The target was the surfactin synthase thioesterase subunit from Lachnospiraceae.

Target sequence: MEKTKLFFLPYAGGSAMGYMTMKRYMDTDLYEPVPLELAGRGSRANEPCYSSIEECLSDLYEKVKVQTANCSYAVFGHSLGAMIGFELLRYIEKKGDSNLLCGIFSGRVAPSVSFPGPVISSLGDKEFLEQFTKLESLPAEMLNNEKILEFIIPVLRADVALSEEYQYYENTPLLADIYVLYGKEDVLIEEEHIDKWKKETLNHCEITSFPGGHFYYKECVETFAKRLDEIMRRYC

Starting nanobody, numbered sequentially along the chain: QVQLQESGGGLVQAGGSLRLSCAASGNIFGNYFVGWYRQAPGKEREFVAAIIGPDKIEYADSVKGRFTISRDNAKNTVYLQMNSLKPEDTAVYYCASGWLDYWGQGTQVTVSS

A model of the two together, with the target as the first chain:
């Protein structure tokens, strides 16, 4: 059996490789952090972005399956990645995969709660970006360069469209354990809506808050990595 | 573990040339964003040049025609050829990659008049 893997799904406008900057704070003797990159960015920049959640889940499942033939694994996702990660776990369990350990979902209320906000994915580039930056941050180095923005806006728009098209439906709760992480000052989070994650698993659900906002883990990298190590130690 | 390392900086007279290199310790080039930024003392970090996606190249207006970005995928290295250097090009030059998640430590370029 190979080392247990922790897959990382990006948030809207991010890349999975971004999480690898935190790898030096993780116990990589215990588990292997692995980027689970979405089409259209990072190492997959030459591929078209997804046009549906179903396409996204099918693609990601194939990537997980190839890498986990001989190991157990968990999935981490933040914001959009938490929504995708949750639906990916439902997809995986439907396929009967016994190597899945848990899901770690960050910075998002439970999937049963409608994520509020106007539909913005069809706006023109300038207005879209103005609305997007109210919800997610981008590096100033990207925001100040129109040529870079032309490249990334289609990716951001595709990610937001997936979130806007998402329709939660009640189904059998997960068998996998769920760990929910969030920042106490995250303006997108109401604590009563975080508690609704507990109904999404038949087994263990544990909720942890951190100081900080929507990107709390960038502010508290060592504490965040320690929490991931604690979670993964339960299974390794 | 992925790291970026710049080299090739130094002191040069105005009108001269330098070639900067950025080597990655992991395979993060290819079709990624990879580019150069610079920061002069007391100023914000500014864009210089980038390779975006598979083959789009963009330059800041202040360096067009003087600087050339290129990469060697076999060596996992990106280059910045800087010609006709001016004193206002004096800065620490940073290599960046991914979705600007990876940055090097920087290399000093000083152009004397």
């Amino acid at each position: 059996m190979e080392k247990t893997k922790l897959f990382f799904l990006p948030y809207a406008g991010g890349s999975a490789m971004g999480y690898m900057t935190m790898k030096r704070y993780m116990d990589t003797d215990l588990y292997e952090p692995v980027p689970l990159e979405l089409a259209g960015r990072g190492s997959r920049a030459n591929e078209p972005c997804y046009s549906s959640i179903e396409e996204c889940l099918s693609d990601l499942y194939e990537k997980v399956k190839v890498q986990t033939a001989n190991c157990s694994y968990a999935v981490f996702g933040h914001s959009l990645g938490a929504m995708i990660g949750f639906e990916l776990l439902r997809y995986i369990e439907k396929k009967g995969d016994s190597n899945l350990l848990c899901g770690i979902f960050s910075g998002r209320v439970a999937p049963s709660v409608s994520f509020p906000g106007p539909v913005i994915s069809s706006l023109g580039d300038k207005e879209f970006l103005e609305q997007f930056t109210k919800l997610e941050s981008l590096p100033a180095e990207m925001l100040n360069n129109e040529k870079i923005l032309e490249f990334i806006i289609p990716v951001l728009r595709a990610d937001v469209a997936l979130s806007e098209e998402y329709q939660y439906y009640e189904n059998t709760p997960l068998l996998a354990d769920i760990y929910v992480l969030y920042g106490k000052e995250d303006v997108l989070i109401e604590e009563e809506h975080i508690d609704k994650w507990k109904k999404e698993t038949l087994n263990h659900c544990e909720i942890t808050s951190f100081p900080g906002g929507h990107f709390y883990y960038k502010e508290c990298v060592e504490t965040f990595a320690k929490r991931l190590d604690e979670i993964m130690r339960r299974y390794c | 573990q992925v790291q970026l390392q710049e080299s090739g900086g130094g002191l040069v007279q105005a009108g001269g040339s330098l070639r900067l290199s950025c080597a990655a310790s992991g395979n993060i080039f290819g079709n990624y964003f990879v580019g150069w930024y610079r920061q002069a003392p007391g100023k914000e970090r500014e864009f210089v040049a980038a390779i975006i996606g598979p083959d789009k190249i963009e330059y800041a207006d202040s360096v067009k025609g003087r600087f050339t970005i290129s990469r060697d995928n076999a060596k996992n290295t990106v280059y910045l050829q800087m010609n006709s250097l001016k004193p206002e090009d004096t800065a620490v030059y940073y290599c960046a990659s991914g979705w600007l998640d990876y940055w090097g430590q920087g290399t000093q370029v000083t152009v004397s008049s």

All structures and binding effects here came from computation rather than measurement.

The way I see it, trial 1, I52→V with L100→S, was a large predicted loss for binding. In the template, meaning the best design so far, I52 in CDR2 rested on target F151, and L100 in CDR3 lay against target P139, E141 and M142. The variant could not be placed reliably. Both mutations shortened hydrophobic side chains, which probably left those surfaces poorly covered.

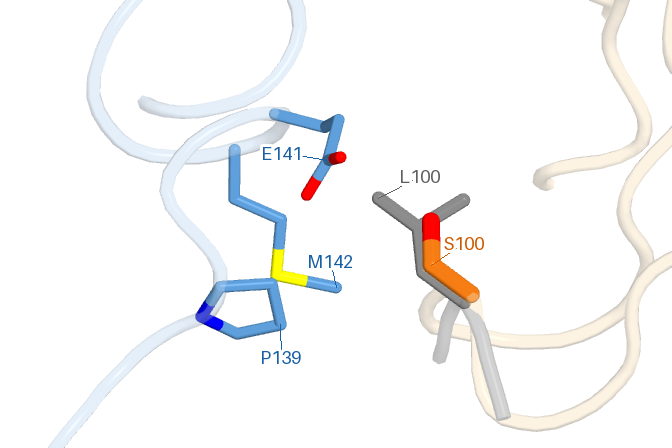
L100→S, with the variant laid onto the template's pose, the old side chain gray, the new one orange, and target P139, E141 and M142 blue. These views use one predicted model apiece and draw its polar contacts as dashes; the text counts only contacts that most of the models share.

In trial 2, W99→Y, D101→T and Y102→L were examined. Predicted binding was greatly diminished. Binder W99 had touched target S15, R41, M142, I152 and V155, while D101 met target G18 and Y102 hydrogen-bonded to the backbone of target M17. No dependable complex emerged, perhaps because tyrosine offered less surface than tryptophan and a leucine side chain could not hydrogen-bond.

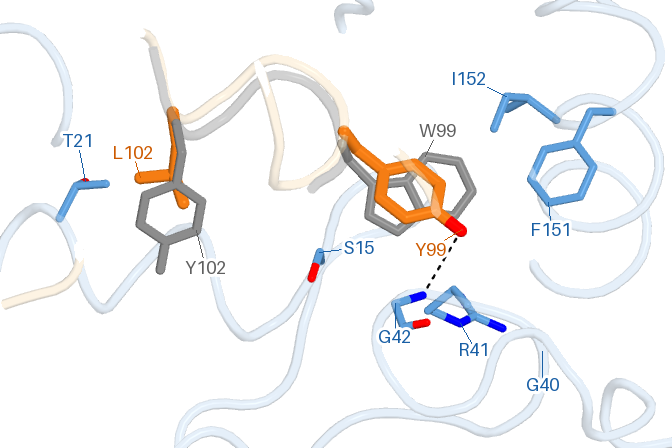
W99→Y and Y102→L near target S15, T21, R41, F151 and I152.

When Y32→N, P54→R and L100→F were applied in trial 3, predicted binding stayed about flat, and the template was retained. Binder N32 kept target G42 but lost S43, and R54 only grazed target N46, where proline had packed. Binder W99 also lost target R41 and V155. F100 preserved leucine's partners, suggesting that an aromatic ring fitted there.

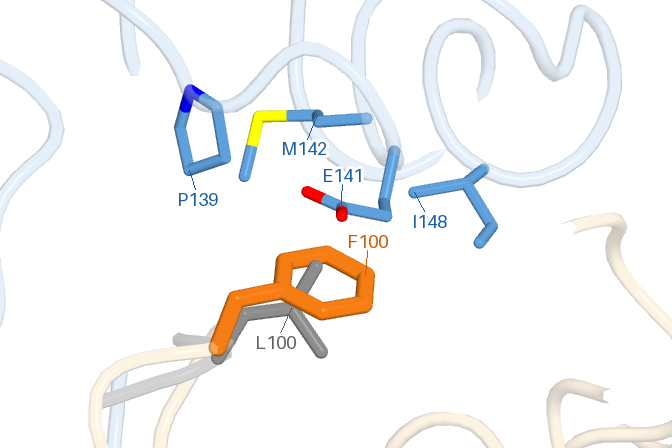
L100→F beside target P139, E141, M142 and I148.

I read trial 4, Y32→S, I52→A and Y102→M, as a loss for predicted binding. The original side chains had met target G42 and S43, F151, and M17 and T21, respectively. Their replacements' contacts were uncertain, but reduced packing and removal of the hydroxyl at binder position 102 were both plausible costs.

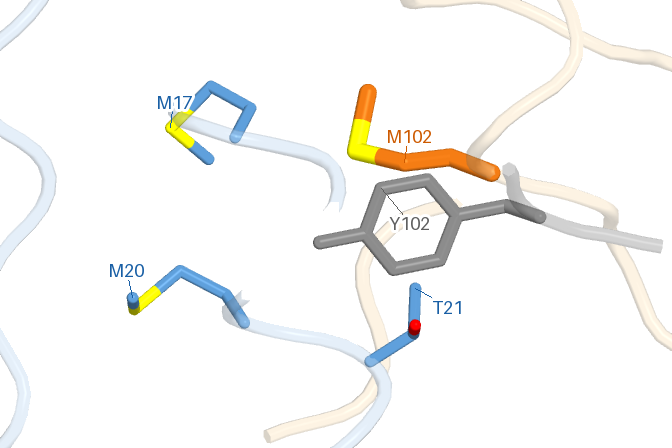
Y102→M with target M17, M20 and T21.

Trial 5 examined I28→F, I52→F and L100→Y. Modelled binding was diminished. Binder I28 had only brushed target M17, whereas I52 sat on target F151 and L100 on target P139, E141 and M142. The variant had no well-defined placement. Its rings may have crowded the interface, or the new hydroxyl may have been costly to bury.

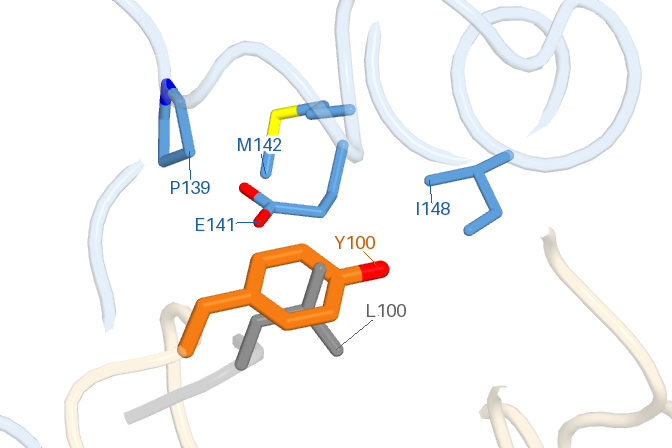
L100→Y beside target P139, E141, M142 and I148.

With W99→M and D101→T applied in trial 6, computed binding went down sharply, and no trustworthy pose remained. Flexible methionine probably could not replace the broad, rigid ring that had reached from target S15 to M142 and I152. However, the mutation at binder position 101, formerly against target G18, could also have contributed.

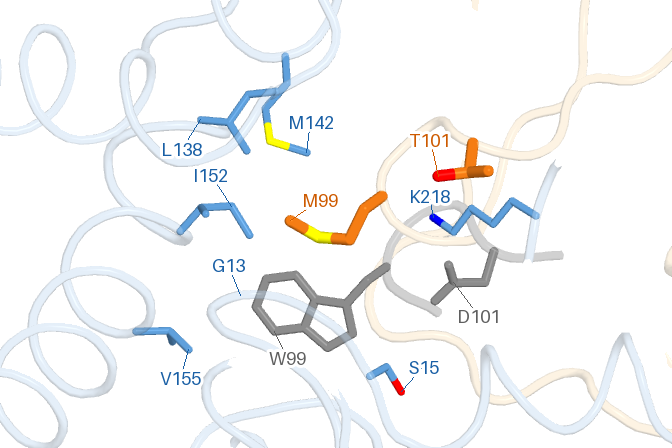
W99→M and D101→T among target S15, M142, I152 and V155.

To my eye, N31→R, Y32→D and F33→Y in trial 7 amounted to a heavy predicted loss. In the template's CDR1, N31 had skimmed target G42, A45 and N46, Y32 had covered target G42 and S43, and F33 had met target I148. The new arrangement was unresolved. Charges beside the target loop, or a hydroxyl near its isoleucine, may have been unfavorable.

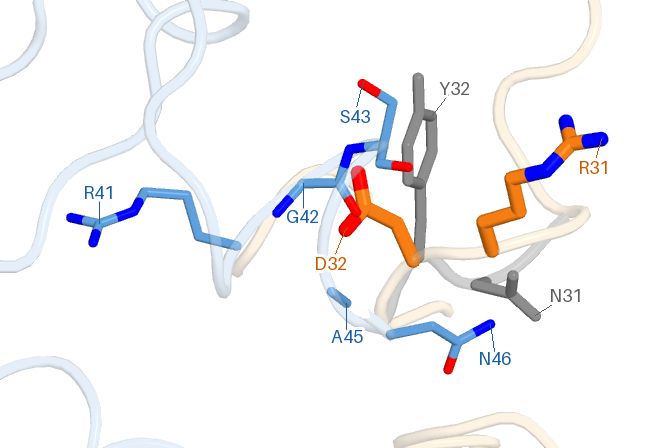
N31→R and Y32→D, with the variant laid onto the template's pose, near target R41, G42, S43, A45 and N46.

In trial 8, G53→S, E58→Y and L100→P were examined. Expected binding was much diminished, and the complex became uncertain. Binder G53 had lightly touched target F151, and E58 had lain against target K147, so tyrosine removed a potentially helpful opposite charge. Proline may also have bent CDR3 away from leucine's partners, target P139, E141 and M142.

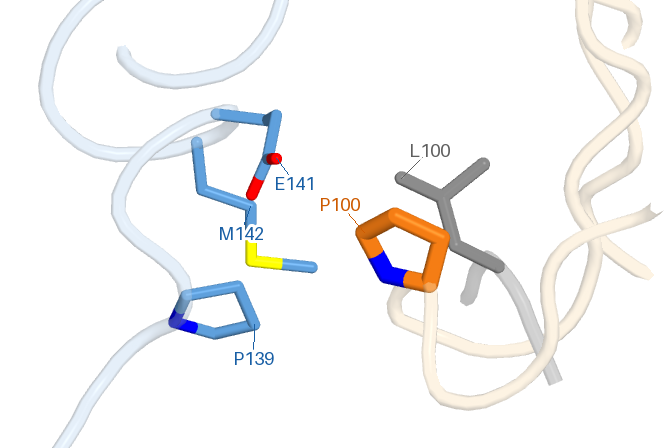
L100→P with target P139, E141 and M142.

Once E58→D, W99→Y and Y102→H were applied in trial 9, predicted binding went down. Each mutation kept something of the old chemistry in a smaller side chain. Without a reliable pose, I could only infer that they fell short of the former partners, including target K147, I152 and M17, respectively.

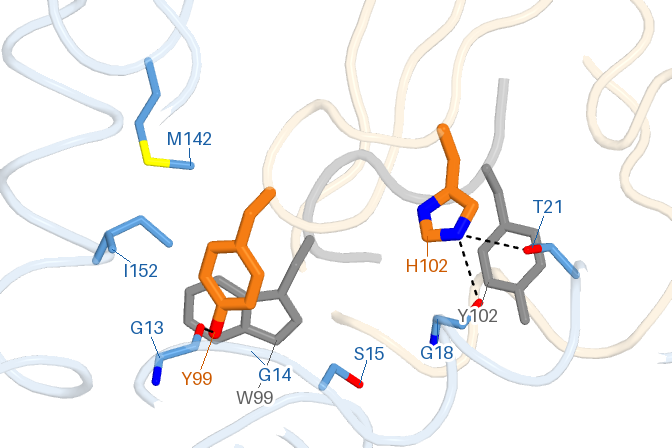
W99→Y and Y102→H near target S15, G18, T21, M142 and I152.

As I see it, trial 10, I28→L, N31→R and Y32→L, was a major loss for modelled binding. Binder I28 and N31 had made only glancing contacts, while Y32 had packed against target G42 and S43. No convincing placement was found. Arginine at binder position 31 may have been too bulky beside that loop, although it was never tested alone.

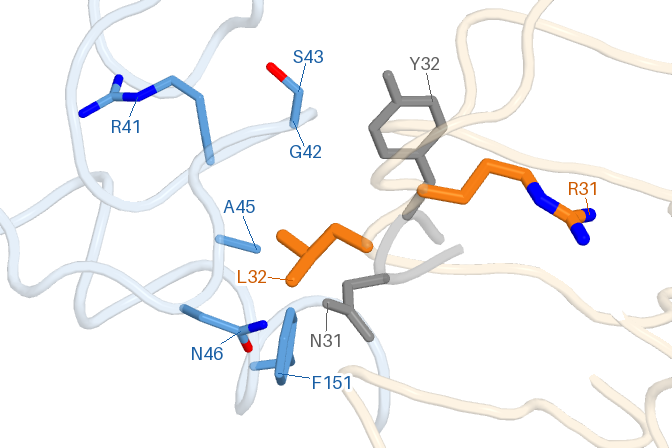
Y32→L and N31→R by target G42, S43, A45, N46 and F151.

Trial 11 examined F33→W, E58→W and W99→E. Predicted binding was severely diminished, leaving the new contacts unknown. Binder F33 and E58 had rested on target I148 and K147, where tryptophans may have lacked room. Glutamate replaced a large ring near hydrophobic target M142, I152 and V155, probably a poor setting for a charge.

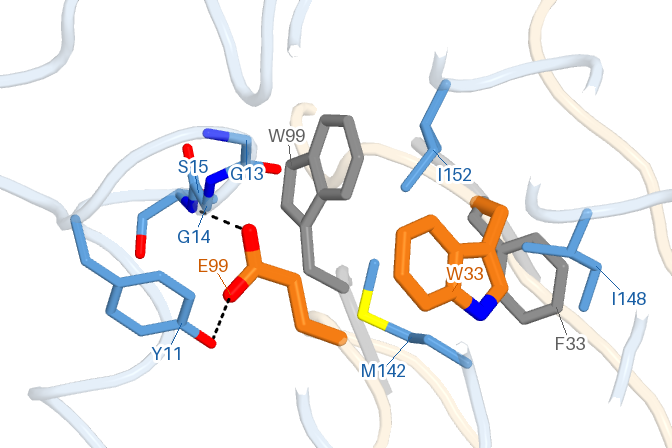
W99→E and F33→W among target S15, M142, I148 and I152.

When I52→L, P54→I and L100→F were applied in trial 12, predicted binding went up, and this variant became the template. Binder L52 retained target F151 and also reached I148. I54 stayed on target N46, and F100 on target P139, E141 and M142. Leucine's different branching and phenylalanine's broader face plausibly improved the hydrophobic fit, though their contributions could not be separated from that of I54.

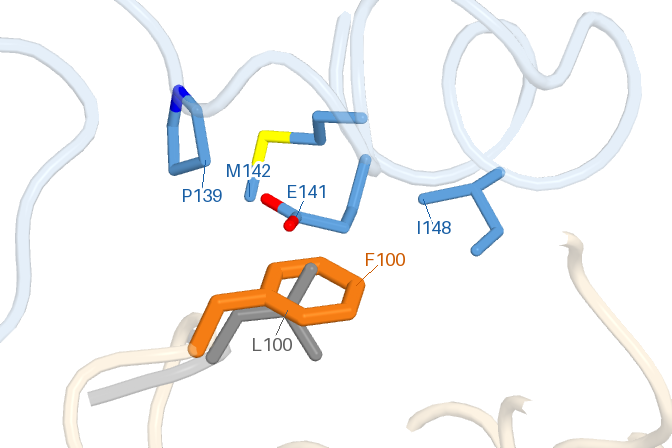
L100→F against target P139, E141, M142 and I148.

In my reading, trial 13, F100→I, D101→L and Y102→D, was a predicted loss. The nanobody shifted: I100 moved to target F215, L101 met target P139 and M142 instead of G18, and D102 kept no stable contact. Binder Y32 and K56 gained target F151 and I54 gained target S43, but Y32 left target G42 and W99 left target M142. Rearranging CDR3's hydrophobic residues apparently encouraged a less favorable alignment.

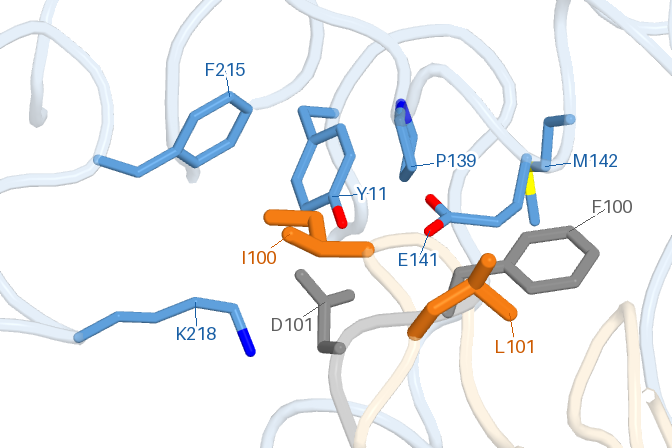
F100→I and D101→L, with the template laid onto the new pose, near target P139, E141, M142 and F215.

In trial 14, L52→S and Y102→N were examined. Computed binding was strongly diminished. Binder L52 had covered target I148 and F151, while Y102 had leaned on target T21 and hydrogen-bonded to the backbone of target M17. The variant settled into no clear pose, probably because short polar side chains could not fill those spaces.

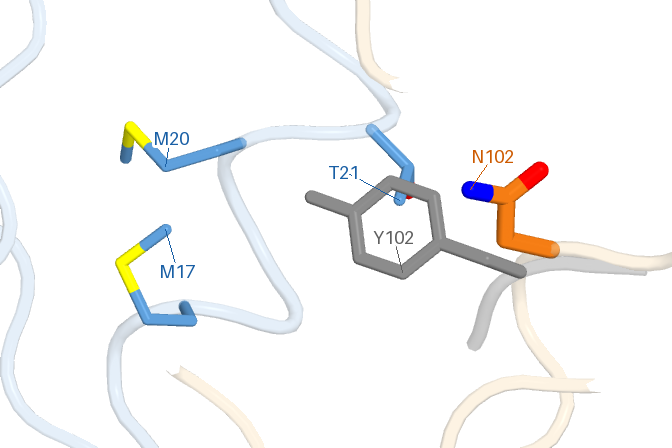
Y102→N with target M17, M20 and T21.

With N27→R, Y32→D and Y102→N applied in trial 15, expected binding went down. Binder R27 brushed target M17, where asparagine had lacked a steady partner. D32 stayed against target G42 and added a hydrogen bond between their backbones. N102 retained target T21 but lost the bond to target M17, a cost that may have outweighed the additions.

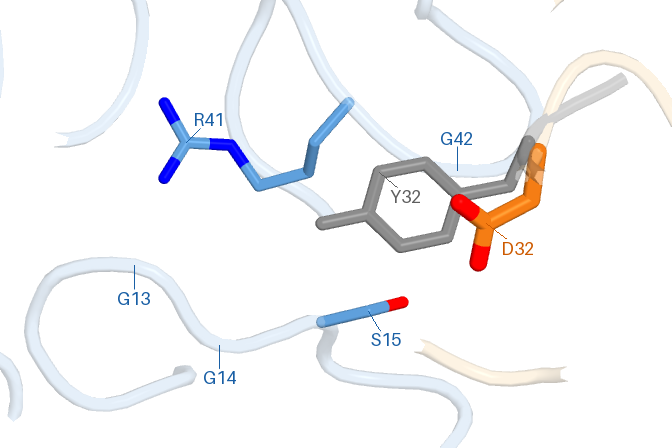
Y32→D near target G13, G14, S15, R41 and G42.

The way I see it, trial 16, Y32→G with G98→V, was a gain for predicted binding, and both mutations entered the template. Binder G32 only grazed target G42, but V98 packed against target M17, where glycine had made no lasting contact, and W99 gained target I148. In the framework, Y37 lost its hydrogen bond and R45 its salt bridge to target E141, and F47 left target N145. The added hydrophobic packing by CDR3 may have more than compensated.

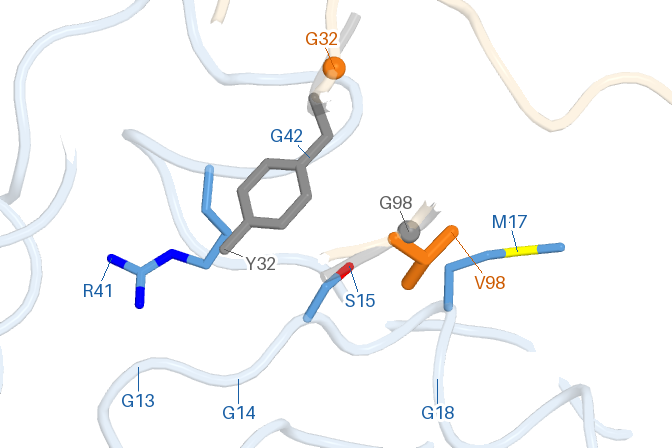
Y32→G and G98→V among target S15, M17, G18, R41 and G42.

Trial 17 examined I54→P, K56→R and D101→S. Predicted binding was enhanced, and all three were carried forward. Binder K56 had scarcely reached target F151, whereas R56 lay against it and formed a salt bridge with target E150. The restored P54 touched target A45 as well as N46, and binder N31 gained a hydrogen bond to the backbone of target S43. S101 merely skimmed target G18 and T21, where aspartate had packed against G18. Arginine's flat, charged tip plausibly suited the neighboring ring and acid, although no mutation was isolated.

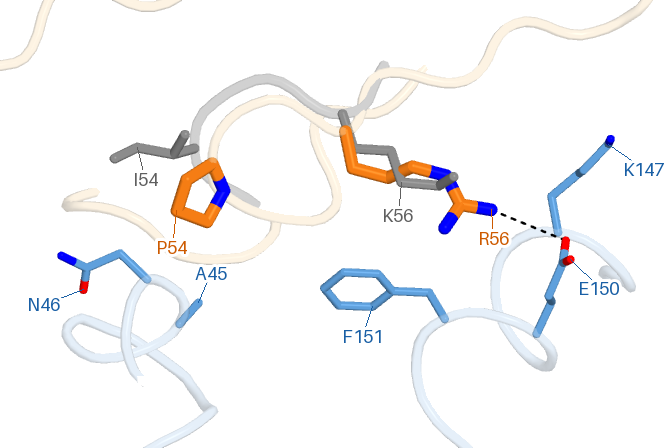
K56→R and I54→P near target A45, N46, K147, E150 and F151.

The design from trial 17 was the best overall, with a confidently modelled interface and far better predicted binding than the start. It carried Y32→G, I52→L, K56→R, G98→V, L100→F and D101→S, with position 54 back at proline.

Final sequence: QVQLQESGGGLVQAGGSLRLSCAASGNIFGNGFVGWYRQAPGKEREFVAAILGPDRIEYADSVKGRFTISRDNAKNTVYLQMNSLKPEDTAVYYCASVWFSYWGQGTQVTVSS

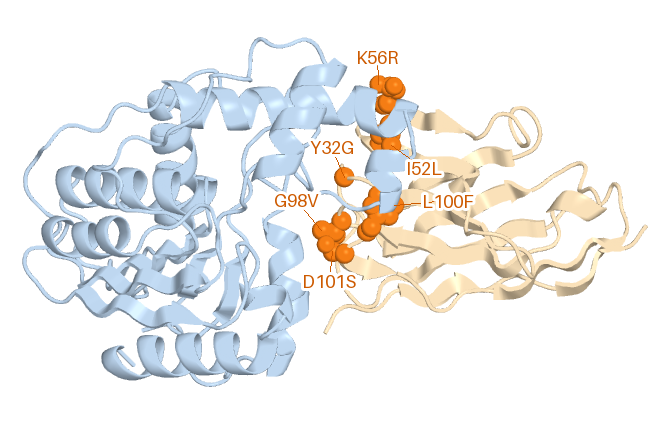
The whole final complex, with the target pale blue, the binder pale orange, and side chains that differ from the start as orange spheres.

For this target, the predictions favored a hydrophobic center. Binder W99 supplied a large ring against target M142, I148, F151 and I152, and L52 supplied an aliphatic chain against target I148 and F151. Phenylalanine or leucine at binder position 100 covered target P139, E141 and M142, and a compact valine at 98 met target M17.

Around that center, they favored well-placed polar groups: arginine at binder position 56 for target E150, asparagine at 31 for target S43 and N46, and tyrosine at 102 for the backbone of target M17 and T21. Binder G32 and P54 fitted the target loop from G42 to N46, and E58 stayed against target K147. From the framework, Q1 hydrogen-bonded to the backbone of target T21 and R24, while Y37 and W103 rested on target E141.

The predictions disfavored variants that replaced binder W99 or Y102, shrank position 52, put arginine at 31, or put serine, proline, tyrosine or isoleucine at 100. Because every trial combined mutations, each of these preferences remained an inference.